Substitutions in a minibinder designed against a Shewanella GyrI-like protein

The target is a GyrI-like domain-containing protein from Shewanella.

Target sequence: MDVQSLGPLTITGLKTRTTNVNETNPQTAAIKPLWERFFMLAGQQMAPSDTFYGIYTHYESDVNGEYDLIVGSPSLSSSFAEDSVTHEIPQGRYLVFSASGEMPQTVITLWQQIWQYFSEADCPHTRAYTSDFESYVMNESRVDIAIALKD

Starting sequence of the 68-residue binder: DLFEYFKRAKKAMDEENFEEIFEEIYKEFSEELKKEPGLSPREINAYYAYFMMLRVLFKKRKKKRKKQ

Predicted complex (target, then binder):
């Protein structure tokens, strides 16, 4: 992992607003229908060489409050859906975790490493809760996860 | 084990009837996911992201085979 200056980067996609608690209840869970709708509307336009993004942003507070999840790509046109959104990942400093391997296990392991890292009492970094994002390259077995930092 | 559902779906990409096999596996996975305590939304997102990406990859493979 290392600190990188990233952004700005404009992503077009679909958005849902949720909480971690909502995702434990099938009646309120929003992640599954978000991805299903995204595939239905954008799947024909996406190519294996495209980079997909998952963006966690517009945090009410921290990970425990409400937030937006945006799924999308810089390669999508806003015309792919009437309710498409365009989000700018802000220019800033990010702690970037990267790995290659079998998916989705690699992504899951990275998130576990991220939680452990920020849970340590002597962690030298503080999260900004601006925009955090995952970048997925389908052709490559690589994932990057960027956590926005307060500096 | 939730990873086994994804491995089964990925392995099925070589089958002529992948779409039918995928839908059955995806349905089973979705029901099993509801039973898993302690999964974070970030982990849930990764699973759904990669299941949907398999569909994109398969559609592109199918189009290539039709053009041969």

Nothing here has been assayed, and all structures and effects on binding are computational predictions.

Mutant 1 changes the starting design, the initial template, by K to G at position 7 and Y to W at position 50. Per the model, these substitutions probably leave affinity about the same. K7, in the binder's first helix, only grazes target E102 and Q105, so glycine gives up little. In the third helix, W50 keeps the tyrosine's contacts with target M103, P104 and Y136 but loses V107. Neither substitution is kept.

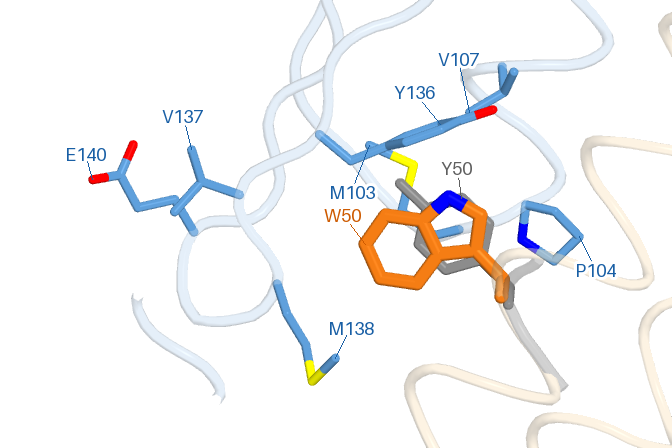
Y to W at binder position 50, with the old side chain in gray, the new one in orange and target residues, including M103, P104, V107 and Y136, in blue. The close-ups each come from a single predicted structure, whose polar contacts are dashed; the discussion ignores those that don't recur across predictions.

Mutant 2 has L to Y at position 57 and K to Q at position 59, both in the third helix. If these substitutions are made, the binder is expected to bind about equally well. Y57 adds target M138 to the leucine's contact with P48. Q59 rests against target F39 and hydrogen bonds to Q44, both of which the lysine only brushes. The added contacts bring no evident benefit, and the template stands.

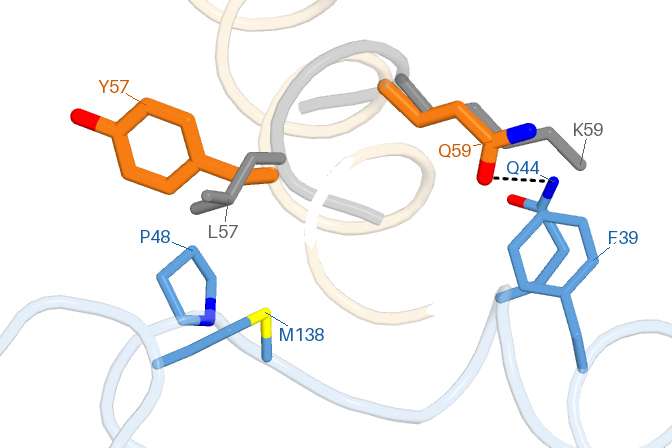
L to Y at position 57 and K to Q at position 59, with target F39, Q44, P48 and M138.

Bearing Y to Q at position 48 and M to F at position 53, mutant 3 is predicted to bind far less strongly. Q48 meets target K32 and W35 as the tyrosine does. M53 lies against target F52, Y136 and M138, whereas F53 retains only M138, and binder Y26 loses its hydrogen bond to target E36. A rigid ring may fit at 53 less well than flexible methionine, although the substitutions are not tested separately. Both are discarded.

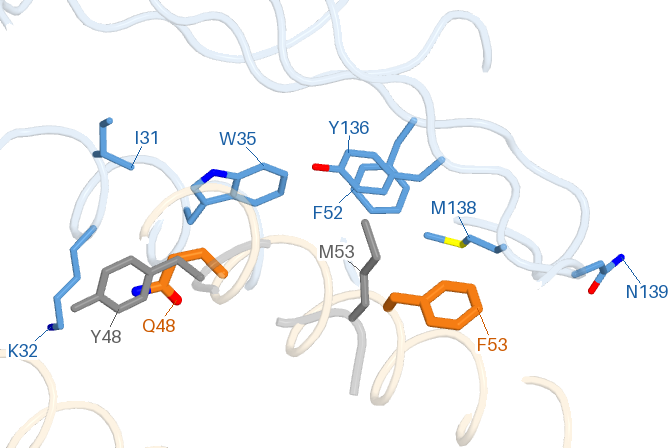
Y to Q at position 48 and M to F at position 53, with target K32, W35, F52, Y136 and M138.

Mutant 4, with F to V at position 6 and V to Q at position 56, sticks to the target better than the template in the prediction. V6 keeps target P104 but releases M103. Q56 preserves the valine's contacts with target F39 and M138 and extends to G43, hydrogen bonding to its backbone, as binder K60 now also does. Binder Y50 loses target V107 and Y136. The longer reach at 56 may help, though the credit cannot be divided. This mutant becomes the template.

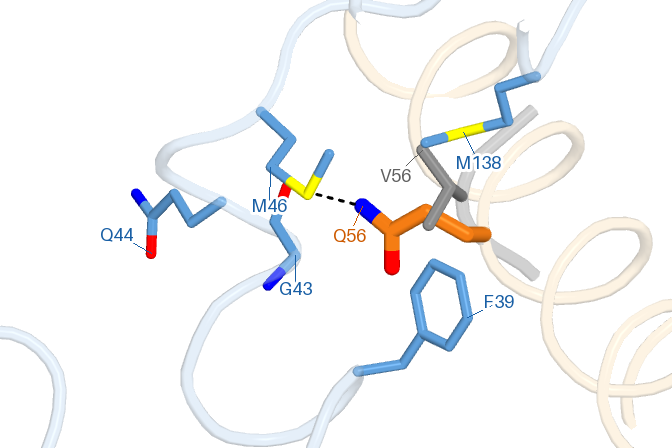
V to Q at position 56, with target F39, G43 and M138.

Mutant 5 carries S to T at position 40 and Y to S at position 50. According to the model, the pair probably has little effect on affinity. T40, in the loop before the third helix, loses the serine's contact with target W115, and S50 keeps target M103 but not P104. Binder K10 gains a salt bridge to target E102, which may offset these losses. A ring at 50 appears dispensable, and the template is unchanged.

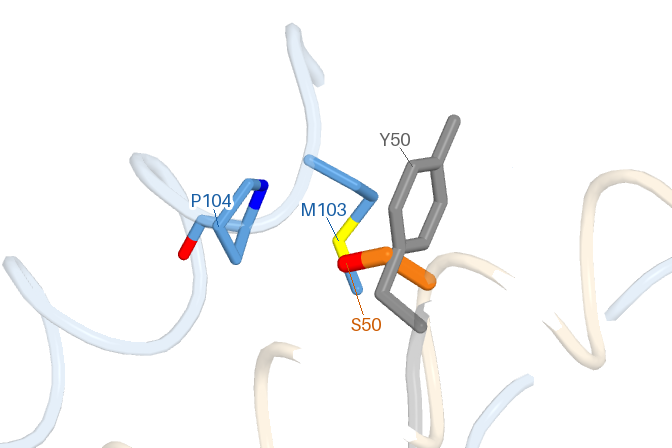
Y to S at position 50, with target M103 and P104.

If I to K at position 44 and K to R at position 60 are introduced, giving mutant 6, the binder should bind about as well, by the model's estimate. K44 trades a hydrophobic contact with target I31 for a hydrogen bond to the backbone of E23. R60 still meets target P48 and the M46 backbone but loses the bond to G43. Neither is carried forward.

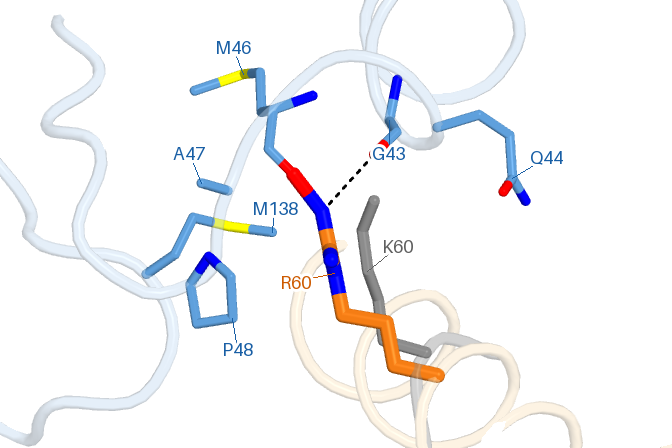
K to R at position 60, with target G43, M46 and P48.

With R to W at position 42 and Y to W at position 48, mutant 7 is computed to bind less strongly. R42 lies against target Y56, W111 and W115 and hydrogen bonds to Y59, though it sits near the like-charged R127. W42 keeps the aromatic neighbours and adds V63 but lacks the bond. W48 exchanges target W35 for I31 while keeping K32. Tryptophan may be too bulky at one or both sites, and the template is retained.

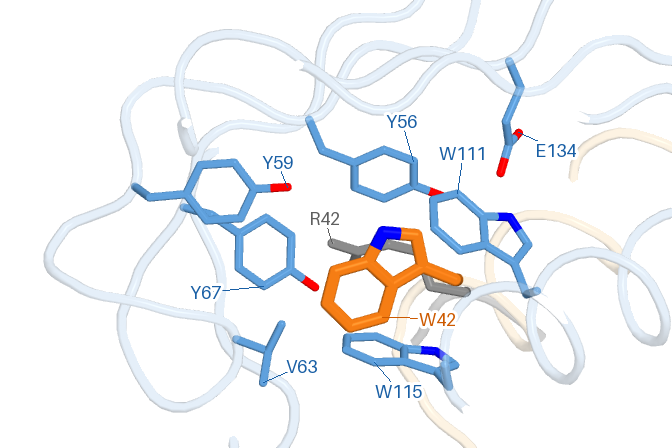
R to W at position 42, with target Y56, Y59, V63, W111 and W115.

Mutant 8, bearing R to L at position 42 and K to Y at position 60, is predicted to stick about as well as the template. L42 touches target Y56 and W111, losing W115 and the Y59 bond but also the repulsion from R127. Y60 stays on target P48 without the lysine's backbone hydrogen bonds. Neither positive charge seems essential, and the mutant is set aside.

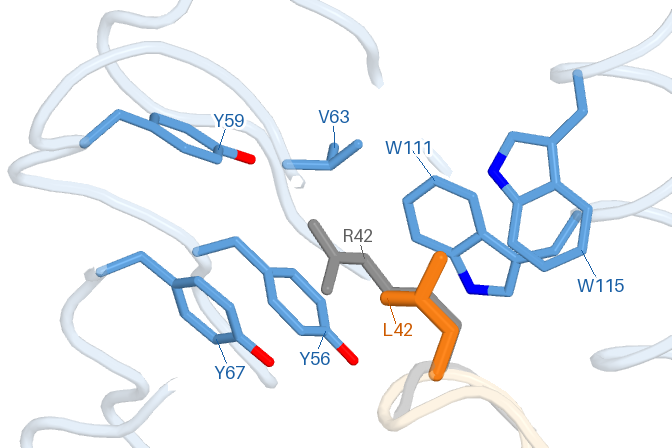
R to L at position 42, with target Y56, Y59, W111 and W115.

Mutant 9 has only E to D at position 43, which per the model probably does not alter affinity appreciably. The shorter acid still touches target I108 but no longer reaches W115, suggesting that this contact contributes little. The template keeps E43.

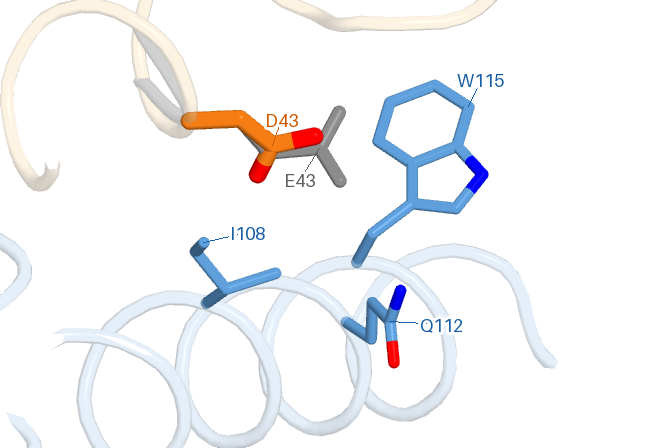
E to D at position 43, with target I108, Q112 and W115.

If Y to T at position 48 and Q to F at position 56 are made, as in mutant 10, the binder is expected to bind better. T48 maintains the contacts with target K32 and W35. F56 gives up the hydrogen bond to target G43 but still covers F39, G43 and M138, and spreads onto M46, A47 and P48. Binder Y26 gains a hydrogen bond to target K32, while R42 loses its bond to Y59. A ring filling the largely nonpolar patch at 56 is a plausible explanation, though T48 may contribute. This mutant is the new template.

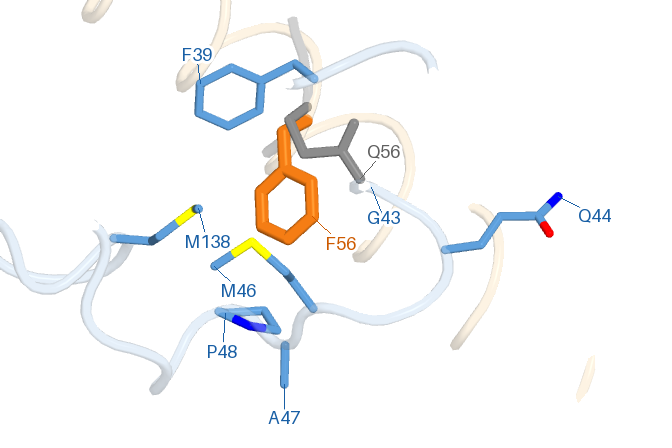
Q to F at position 56, with target F39, G43, M46, A47, P48 and M138.

Bearing P to R at position 41 and F to M at position 56, mutant 11 binds less strongly in the model. P41, at the start of the third helix, touches target N20 and E23. R41 reaches much further, hydrogen bonding to N20 and the backbones of T18, V63, N64 and G65. M56, however, loses target M46, A47 and P48, and binder Y26 loses its bonds to target K32 and E36. The new polar contacts may not repay these losses or the cost of immobilizing an arginine. The template stays.

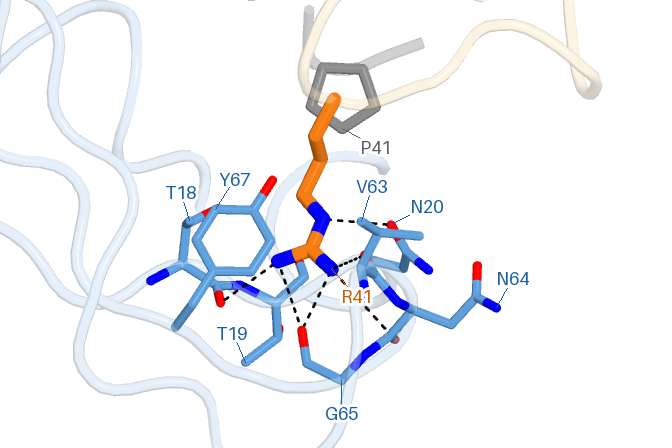
P to R at position 41, with target T18, N20, V63, N64 and G65.

Mutant 12, with E to H at position 43 and A to V at position 46, is predicted to stick far worse than the template. H43 touches target I108 as the glutamate does, and V46 adds target P104 to the alanine's V107 and I108. These contacts do not explain the drop. Crowding by the branched valine or loss of the negative charge could be responsible, and both substitutions are dropped.

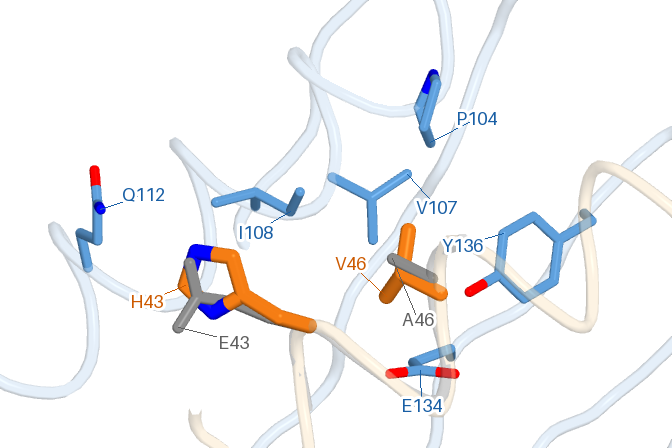
E to H at position 43 and A to V at position 46, with target P104, V107 and I108.

Mutant 13 carries N to S at position 45 alone. Per the model, this substitution probably boosts affinity. N45 lies against target I31 and W35 and hydrogen bonds to W35, Y56 and E134, whereas serine keeps only the bond to W35. Further along the helix, binder M53 gains target F39 and Y136, and binder F56 gains target F52. The smaller side chain may let the helix seat better while still satisfying the tryptophan. S45 enters the template.

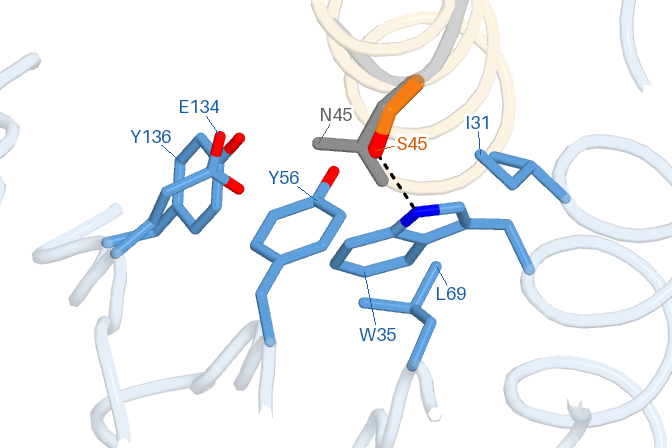
N to S at position 45, with target I31, W35, Y56 and E134.

If S to V at position 45 and M to W at position 52 are made, the resulting mutant 14 is expected to bind worse. V45 touches target I31 and W35 but cannot form the serine's hydrogen bond. W52 keeps target E36 and F39 while exchanging W35 for M40, and binder F56 loses target F52. Both substitutions disturb contacts with W35, so either could be the cause. Neither is kept.

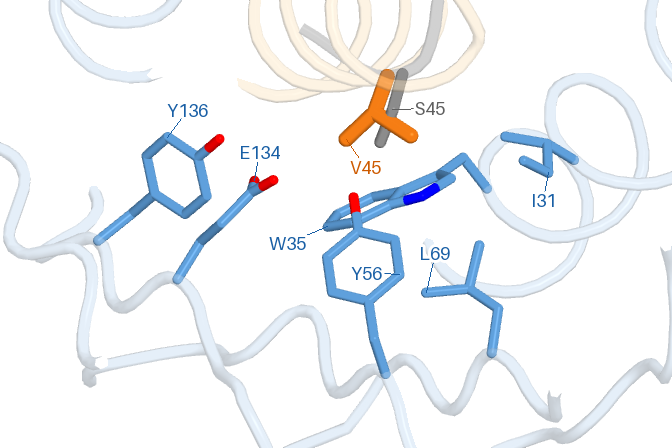
S to V at position 45, with target I31, W35, Y56 and E134.

With K to I at position 34 and K to F at position 60, mutant 15 binds with essentially unchanged predicted strength. I34, in the second helix, touches target P26 just as the lysine does. F60 replaces hydrogen bonds to the backbones of target G43 and M46 with a contact to A47, and keeps P48. Position 60 again appears permissive, and the template stands.

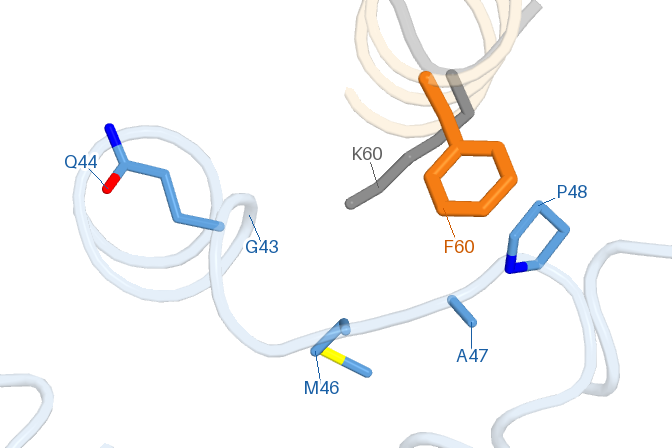
K to F at position 60, with target G43, M46, A47 and P48.

Mutant 16, bearing S to A at position 45 and F to R at position 56, is modelled as sticking worse than the template. A45 lacks the hydroxyl that bonds to target W35 and only skims the surface. R56 hydrogen bonds to the backbones of target G43 and M46 but loses the ring's contacts with A47, P48 and F52. Small size alone may not suffice at 45, or polar bonds may be a poor substitute for the ring at 56. The mutant is not adopted.

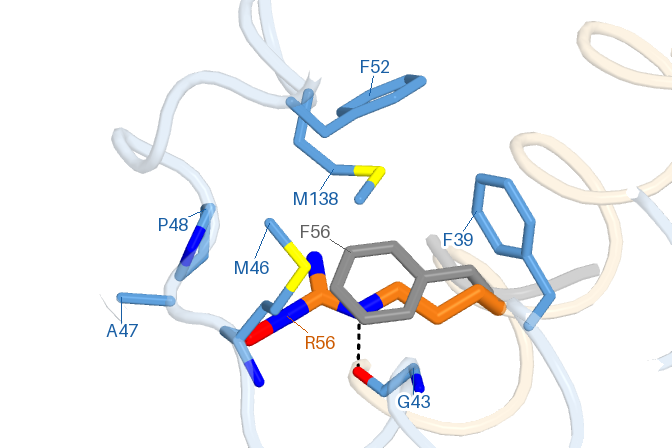
F to R at position 56, with target F39, G43, M46, A47, P48 and F52.

Mutant 17 has R to Q at position 42. By the model, it probably leaves affinity much as it is. Glutamine lies against target Y56, W111 and W115 just as arginine does, which suggests that a slender side chain serves here with or without a charge. The template keeps R42.

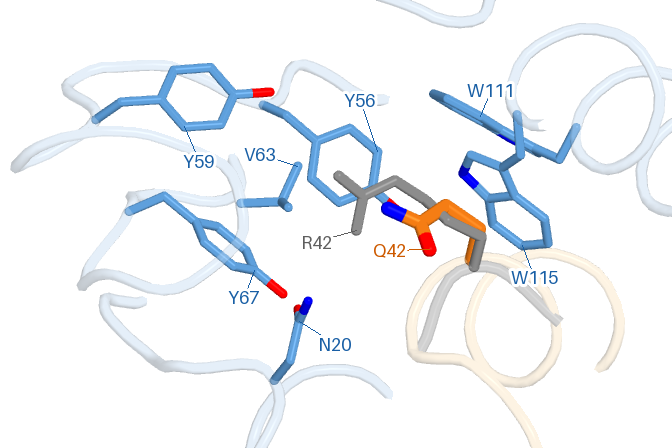
R to Q at position 42, with target Y56, W111 and W115.

The best design overall is mutant 13, which differs from the start by F to V at position 6, N to S at position 45, Y to T at position 48 and V to F at position 56. It is predicted to bind far better than the starting design, and its interface is modelled with confidence.

Final sequence: DLFEYVKRAKKAMDEENFEEIFEEIYKEFSEELKKEPGLSPREISAYTAYFMMLRFLFKKRKKKRKKQ

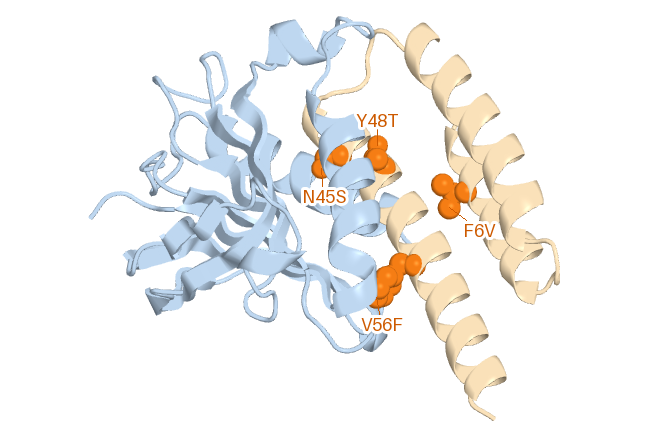
The whole final complex, with the target in pale blue, the binder in pale orange and side chains that differ from the start as orange spheres.

The predictions favor an interface carried by the binder's third helix. At position 45 they favor serine, small and able to hydrogen bond to target W35, and this is the only gain traced to a single substitution. At 56 they favor phenylalanine, spanning target F39, G43, M46, A47, P48, F52 and M138. The best design also has threonine at 48 against target K32 and W35, flexible methionines at 52 and 53 around target W35, F39, Y136 and M138, and alanine at 46 against target V107. Position 42 accepts arginine, glutamine or leucine beside target Y56 and W111, and positions 50 and 60 tolerate varied side chains.

The predictions disfavor mutants that put valine or alanine at 45, methionine or arginine in place of F56, tryptophan at 42, 48 or 52, or arginine at 41. They most strongly disfavor F53 with Q48 and V46 with H43. All these cautions come from paired substitutions, so no single residue is established as the cause. Overall, the modelled target appears to reward a close fit along the helix more than added bulk or extra hydrogen bonds.